# Tuning a helical minibinder against a STAS/SEC14 domain protein

Target, a STAS/SEC14 domain-containing protein from Chloroflexota: MAYIEQNWLDDGRIVIYRLSSVMEKTWDEWGRMVMENLEKWPDDQPYLAVHELNAKGVGLTYAHSNHYDVFKVAITPRNQQEFEEMLESRPSLYVRLAIIVSRELSGQVIFKKAIQLQNEDPDARVIGKVFYDEDAGINWLRGFLAD

Starting binder, 67 residues: SEEKEMVLKFFISILKKLIKRLIDAASKGKSSEEIKEIIDEIKENIKIIIALLNSDDDPEDILSDYN

Predicted complex (target, then binder):
Amino acid sequence: MAYIEQNWLDDGRIVIYRLSSVMEKTWDEWGRMVMENLEKWPDDQPYLAVHELNAKGVGLTYAHSNHYDVFKVAITPRNQQEFEEMLESRPSLYVRLAIIVSRELSGQVIFKKAIQLQNEDPDARVIGKVFYDEDAGINWLRGFLAD
Amino acid sequence: SEEKEMVLKFFISILKKLIKRLIDAASKGKSSEEIKEIIDEIKENIKIIIALLNSDDDPEDILSDYN
């Protein structure tokens, strides 16, 4: 049974991940999907991703898994070193993340805090924003396609 | 509860990172505005931690005041 799905928008310029479970294997698959797409992403285009997090307890699961270290919201602890090495080798790659947390207020608070900390990173190449509504997140990402 | 403990640990981890950023900013002579922003985030984080420690309510209800 698939508890994570991947969809594409705007001729492959935006990817959507739809997570519906907090099981460890779902999070492992999520990280794998993200890293595969990042590795193939053109250097001359921003990586634009929507993370639709509809599973009950997703905020608490995230908080439990990510409370000990510097991390990026879209990257699981298992992938974090790999992600940082990839970004370091690709200085022109920019990452923009729309995090959709519509199910739980605690999730919204947790992800807003994680994103706030991430956005204060001096590198500034990874920027995220939390949305209640998926269309708002997509529209925000489409702003980075301009020009 | 186990749920509350997990949320508390998360905000404590955020607090630790913010304190490290404050120390680093001060040592590098960052602007007073940058330092004030870090301090404001620390204060907000402490308020959430205190709210979690002082209430037996569900974390969902506690955190709804800080959305």

The site comprised two helical stretches of the target and their adjoining loops. One, from Leu60 to Phe71, was rich in histidines and aromatics. The other, from Glu104 to Glu120, mixed aliphatic residues such as Ile110 and Leu117 with charged ones such as Lys113.

All structures and binding changes here were computed by a predictive model, and none was measured. The starting binder, which the model could not place reliably on the target, served as the first working design.

## 1. E60D

Per the model, E60D probably lowered affinity. The swap shortened an acidic side chain in the binder's third helix, but neither version docked convincingly, so no contact could explain the drop.

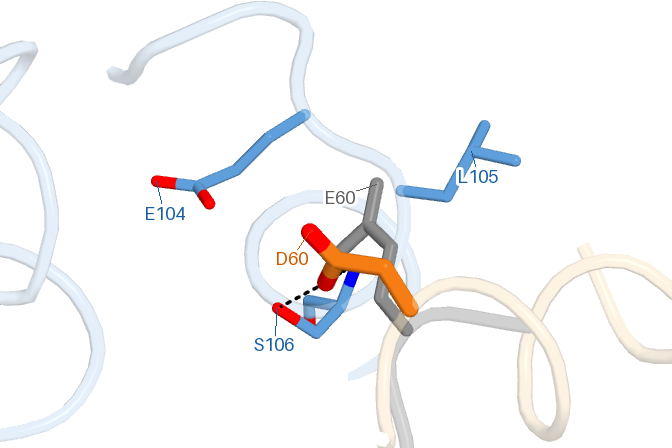
E60D near target Glu104, Leu105 and Ser106, with the old side chain gray, the new one orange and target residues blue. The close-ups each come from a single predicted structure, whose polar contacts are dashed; the text follows the consensus of the predictions, so the two can differ.

## 2. M6N/L63F

If tested, M6N/L63F would be expected to fall behind the working design. It made a first-helix position polar and a third-helix position aromatic. The placement stayed uncertain, leaving the cause unknown.

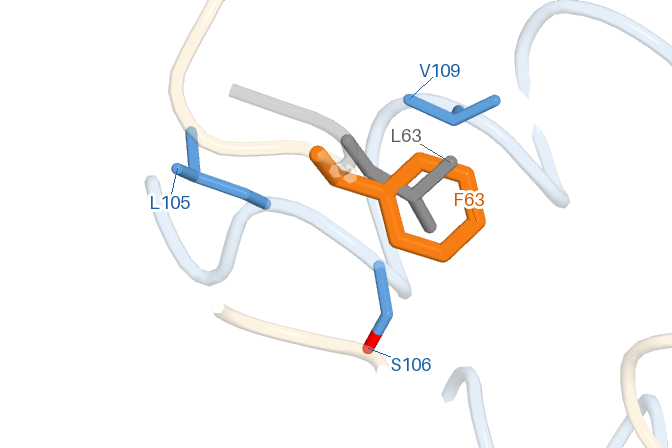
L63F near target Leu105, Ser106 and Val109.

## 3. E37D/E41R

The modeled complex suggested that E37D/E41R tightened binding, and this mutant became the working design. A credible pose emerged, with Arg41 in the second helix lying against target Gln116 and forming a salt bridge with Glu120. Asp37 made no lasting contact. Replacing a likely repulsion with an ion pair was the plausible reason, although the swaps were not tried separately.

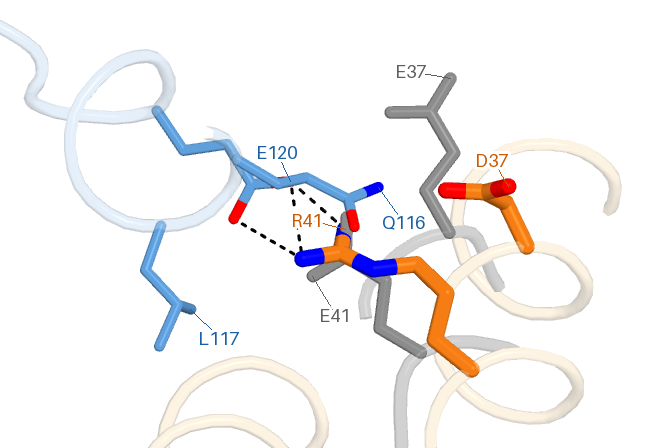
E41R and E37D with target Gln116, Leu117 and Glu120.

## 4. M6T/F10L/K17N/E60L

Modeled next was M6T/F10L/K17N/E60L, which appeared to impair binding severely. In the first helix, Met6 had rested on target His64, Phe10 on Tyr62, Ala63 and Ile110, and Lys17 on Leu117 while pairing with Asp69. The binder's Glu60 had hydrogen-bonded to target Ser106 and the backbone at Leu105 and Ser106. The pose became unreliable, and no single swap could be blamed.

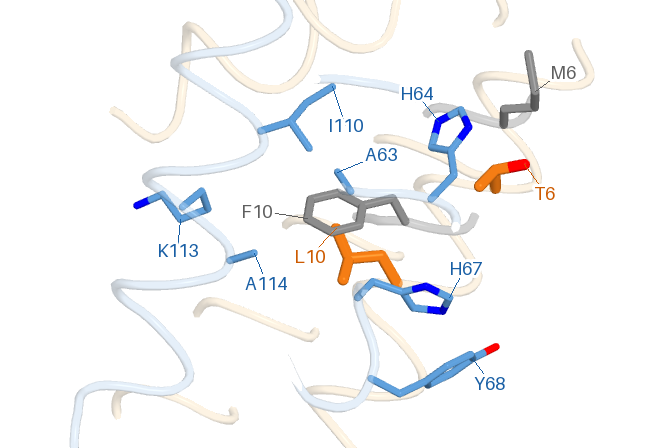
F10L and M6T near target Ala63, His64, His67 and Ile110.

## 5. N67A

For N67A, the prediction was improved binding, and the swap was kept. The binder's terminal Asn67 had hydrogen-bonded to target Gln108 and Lys112 and touched Val109, whereas alanine settled against Leu105. The binder's Glu60 also lost its bonds to the target backbone and ended up near the like-charged Glu104. A small nonpolar contact may have suited this edge, but the contacts alone did not account for the gain.

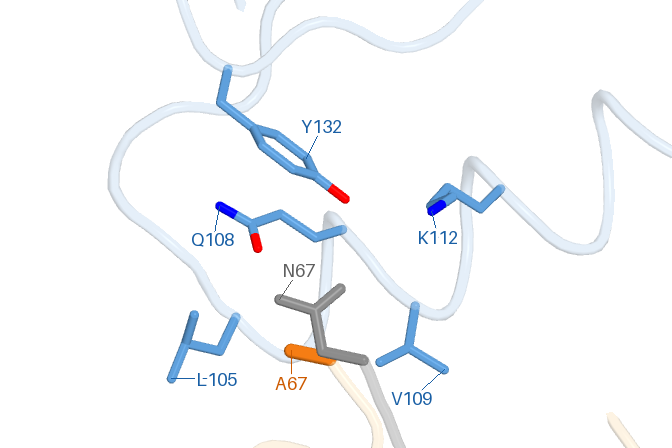
N67A with target Leu105, Gln108, Val109 and Lys112.

## 6. I14R

According to the model, I14R probably weakened affinity. Ile14, in the first helix, had lain against target Lys113 and Leu117, and arginine kept only Leu117. The binder shifted: Phe10 left target Ala63 and Ile110 for Leu117, Phe11 lost Val109, and Glu3 and Val7 moved onto Ile110. A long cation presumably fitted poorly beside the target's lysine.

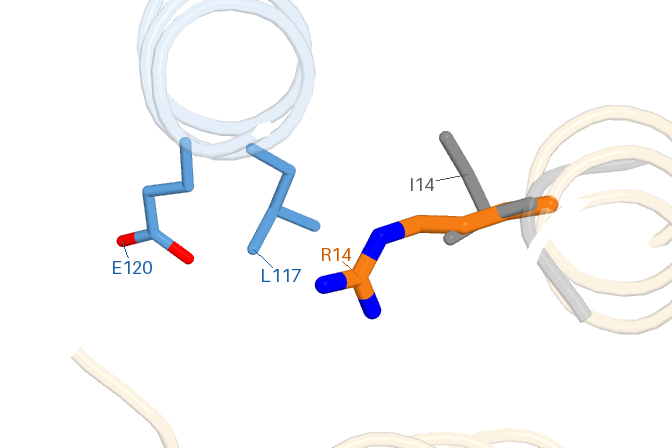
I14R with target Leu117 and Glu120, the old binder superposed on the new pose.

## 7. I14L/K17Q/R21Q/E44L

In a test, I14L/K17Q/R21Q/E44L would be expected to trail the working design by a wide margin. Besides reshaping position 14, it removed the salt bridges from Lys17 to target Asp69, Arg21 to target Glu120, and Glu44 to target Lys113. No dependable pose remained. The lost charge pairing was a likely cause, though the swaps could not be disentangled.

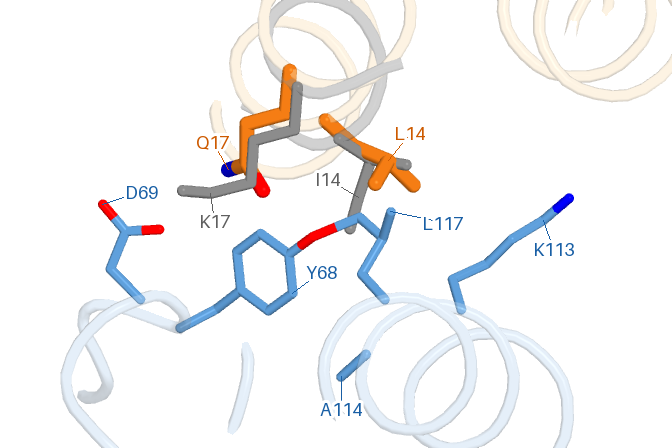
I14L and K17Q near target Asp69, Lys113 and Leu117, the mutant superposed on the earlier pose.

## 8. E3M

The predicted complex indicated that E3M strengthened binding, and it joined the working design. Glu3, near the start of the first helix, had found no steady partner, but methionine packed against target Leu60 and His64. Farther along, Phe11 gained target Lys113 and Lys17 gained Phe71. A flexible, nonpolar side chain seemingly covered surface that the carboxylate could not use.

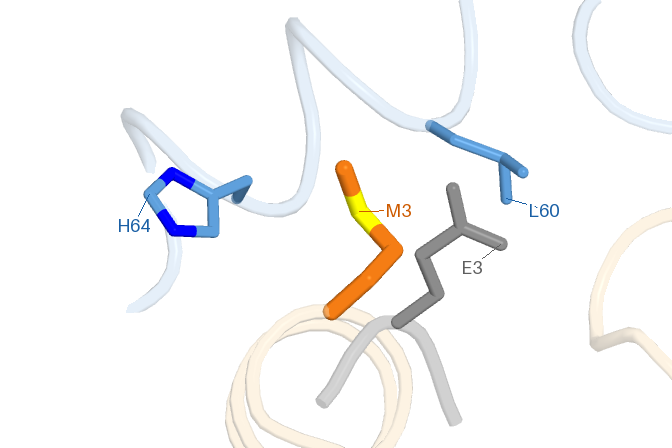
E3M with target Leu60 and His64.

## 9. V7I/K17F

The V7I/K17F mutant appeared to bind far more weakly in the model. Val7 had touched target Leu60, while Lys17 had stretched along Val70, Phe71 and Leu117. Both replacements were hydrophobic, like those neighbors, yet the binder lost its defined placement. Extra bulk at either position may have crowded the interface.

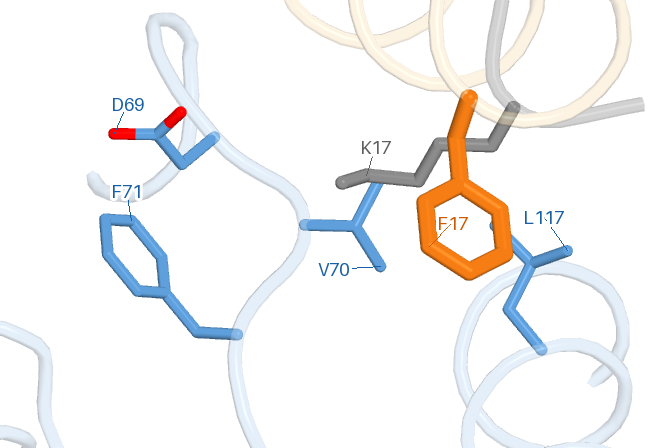
K17F near target Asp69, Val70, Phe71 and Leu117.

## 10. F10N

For F10N, the computed verdict was much weaker binding. Phe10 had sat among target Tyr62, Ala63, His67, Val70 and Ile110, joining both halves of the site. This swap alone left the pose uncertain, probably because a small amide could not fill a largely nonpolar pocket.

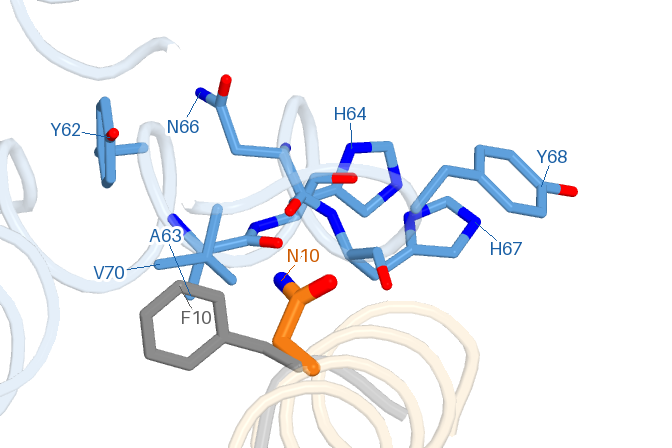
F10N near target Tyr62, Ala63, His67 and Val70, the mutant superposed on the earlier pose.

## 11. F10W

Per the model, F10W probably cut affinity sharply. Tryptophan kept target Ala63, Val70 and Ile110, and exchanged Tyr62 and His67 for Tyr68, Phe111 and Ala114. The binder moved, however, and Met3, Met6 and Val7 lost target His64, His67 and Leu60, respectively. New contacts by Val7 and Phe11 did not compensate. The larger ring seemed to fit only by displacing its helix.

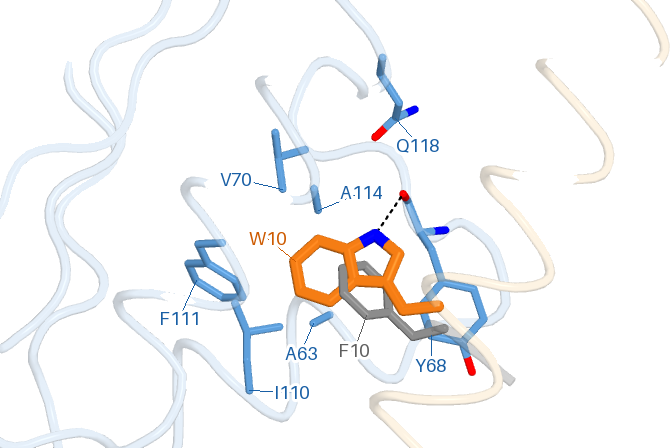
F10W with target Ala63, Tyr68, Val70, Ile110, Phe111 and Ala114.

## 12. M6G/S13N/I14V/E60H

If tested, M6G/S13N/I14V/E60H would be expected to beat the working design, so all four swaps were carried forward. Gly6 only grazed target His64 and His67, where methionine had packed. Asn13 hydrogen-bonded to the backbone of target His67, which serine had merely brushed. Val14 held target Lys113 and Leu117 but released Val70, and Phe10 traded Tyr62 for Ala114.

The binder's His60 kept the hydrogen bond to target Ser106 and packed against it, without placing an acid beside Glu104. Charge relief, the new bond or a closer fit could each have helped, but none was isolated.

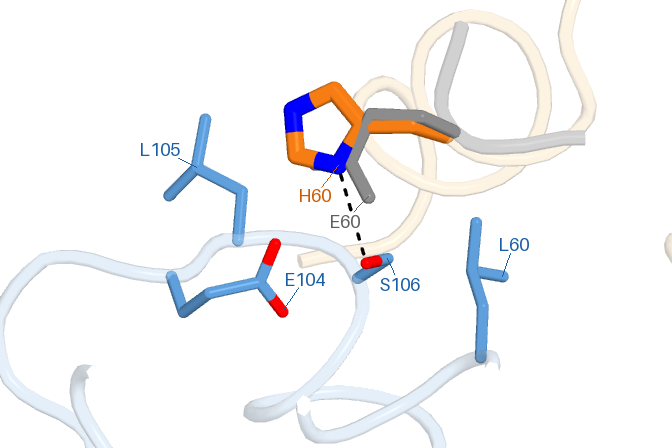
E60H with target Leu60, Glu104, Leu105 and Ser106.

## 13. F10W/D40N

Modeling suggested that F10W/D40N greatly loosened binding. Phe10 had been enclosed by target Ala63, His67, Val70, Ile110 and Ala114, whereas Asp40 in the second helix had no regular partner. The mutant could not be placed reliably, and tryptophan was the likelier cause, given its earlier result.

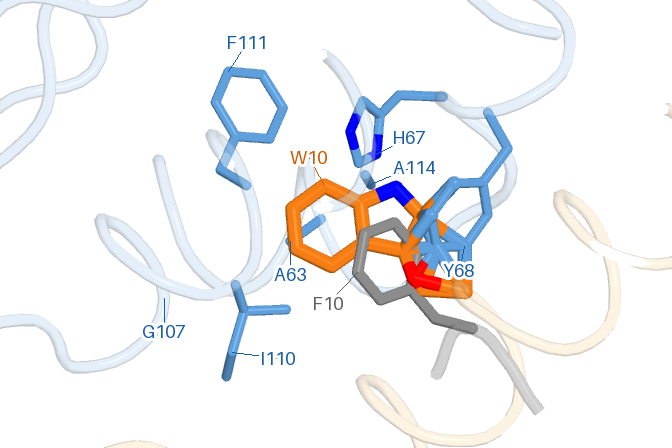
F10W near target Ala63, His67, Ile110 and Ala114.

## 14. E2D/G6L/F10L/F11L

Here the model was given E2D/G6L/F10L/F11L, which appeared to damage binding badly. Glu2 had touched target His64 and hydrogen-bonded to it through its own backbone, and Phe11 had covered Val109, Ile110 and Lys113. Shrinking both aromatics while adding bulk at position 6 plausibly spoiled the first helix's fit, and no clear pose survived.

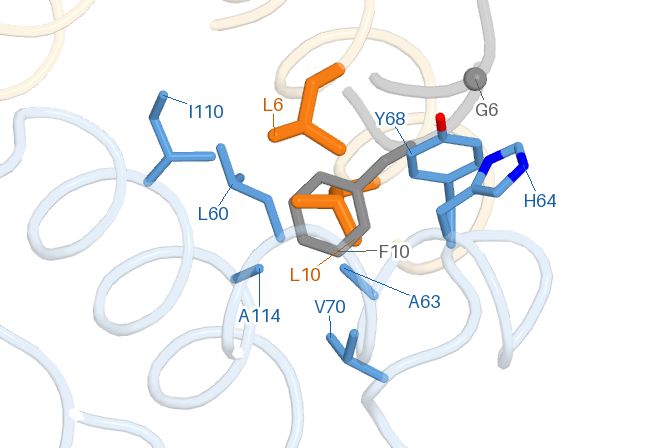
F10L and G6L near target Leu60, Ala63, His64, Val70 and Ile110.

## 15. F10W

For F10W alone on the updated working design, the prediction was far weaker binding. The pose was lost even with Asp40 intact, so D40N was not needed to explain mutant 13. Trimming positions 6 and 14 had apparently made no room for an indole between target Ala63 and Ile110.

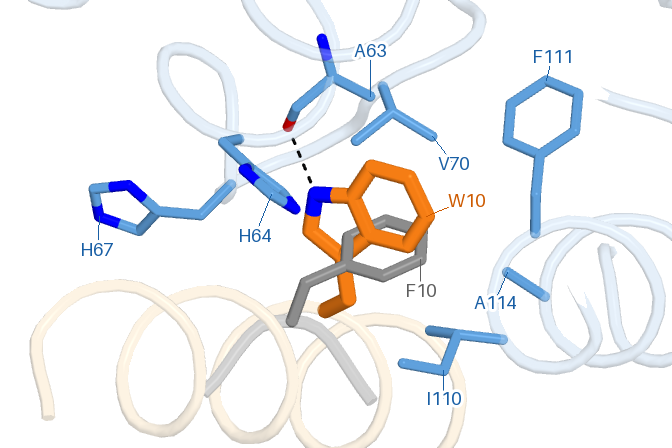
F10W near target Ala63, His67, Val70, Ile110 and Ala114.

## 16. K28E

By the model's estimate, K28E probably reduced affinity a great deal. Neither residue, at the far end of the first helix, touched the target consistently. Yet the pose shifted, and Lys9 and Phe10 both lost target His67. The charge reversal may have acted indirectly, but the contacts did not show how.

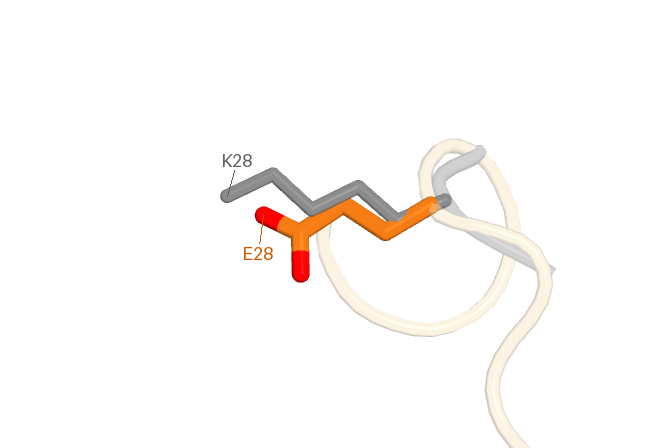
K28E, with the old binder superposed on the new pose and no target residue close enough to draw.

## 17. R21Q/R41T/H60R/S64A

If assayed, R21Q/R41T/H60R/S64A would be expected to rank far below the working design. Both arginines had paired with target Glu120, and Arg41 had also hydrogen-bonded to Gln116. In the binder's third helix, His60 had engaged target Ser106, and Ser64 had touched Leu105. The docking became uncertain, plausibly from leaving Glu120 unpaired, although the third-helix swaps may have contributed.

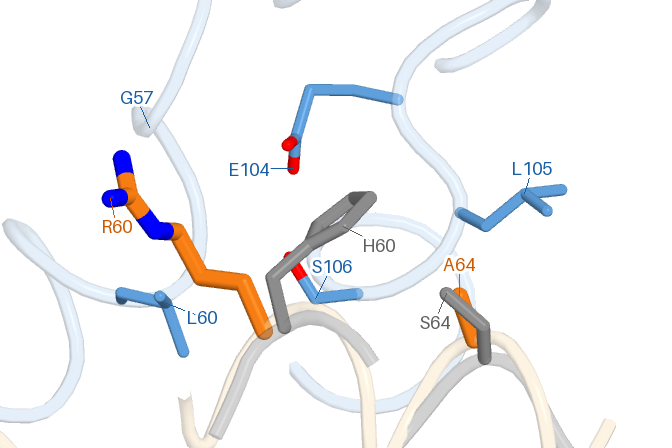
H60R and S64A near target Glu104, Leu105 and Ser106, the mutant superposed on the earlier pose.

## 18. N54F

The modeling indicated that N54F loosened binding drastically. Asn54, late in the second helix, had no persistent target contact, yet the mutant lacked a trustworthy pose. The interface offered no explanation, though the aromatic ring might have disturbed the binder's own fold.

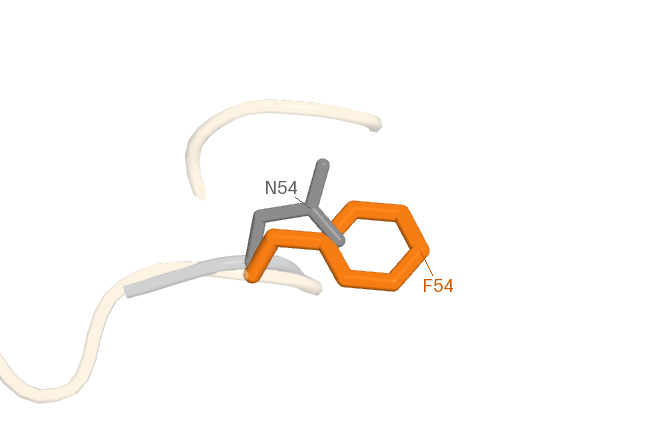
N54F, with the mutant superposed on the earlier pose and no target residue close enough to draw.

## The best design and what the target favors

Mutant 12 was the best overall, carrying E3M/M6G/S13N/I14V/E37D/E41R/E60H/N67A. It had a confidently modeled interface and was predicted to bind far better than the start.

Final binder: SEMKEGVLKFFINVLKKLIKRLIDAASKGKSSEEIKDIIDRIKENIKIIIALLNSDDDPHDILSDYA

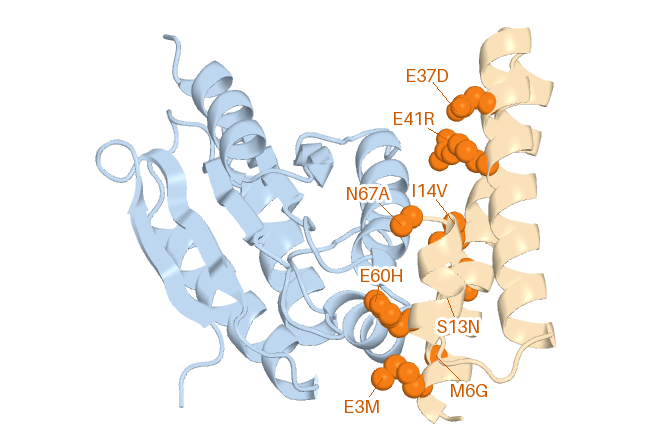
The final complex, with the target pale blue, the binder pale orange and side chains changed from the start as orange spheres.

The predictions favored a closely fitted, mostly nonpolar face on the binder's first helix. At its center was Phe10, among target Ala63, His67, Val70, Ile110 and Ala114, where neither asparagine nor tryptophan was tolerated. Met3 and Val7 covered target Leu60, Phe11 lay over Val109 and Ile110, and a compact aliphatic residue at 14 met Lys113 and Leu117. Lys17 ran along target Phe71 and Leu117, and every mutant replacing it fared worse, though always with other swaps.

Around that core, the model preferred matched polar groups: Arg21 and Arg41 at target Glu120, Glu44 at target Lys113, and Asn13 at the backbone of target His67. The binder's His60, Leu63, Ser64 and Ala67 closed the edge along target Leu105 and Ser106. Of these polar and edge residues, only Ala67 was tested alone.

The predictions argued against resizing Phe10, putting arginine at 14 or stripping the salt bridges, and more tentatively against acids facing target Glu104 or Glu120. Even binder positions without target contacts were not free to vary, since K28E and N54F each carried a large predicted cost.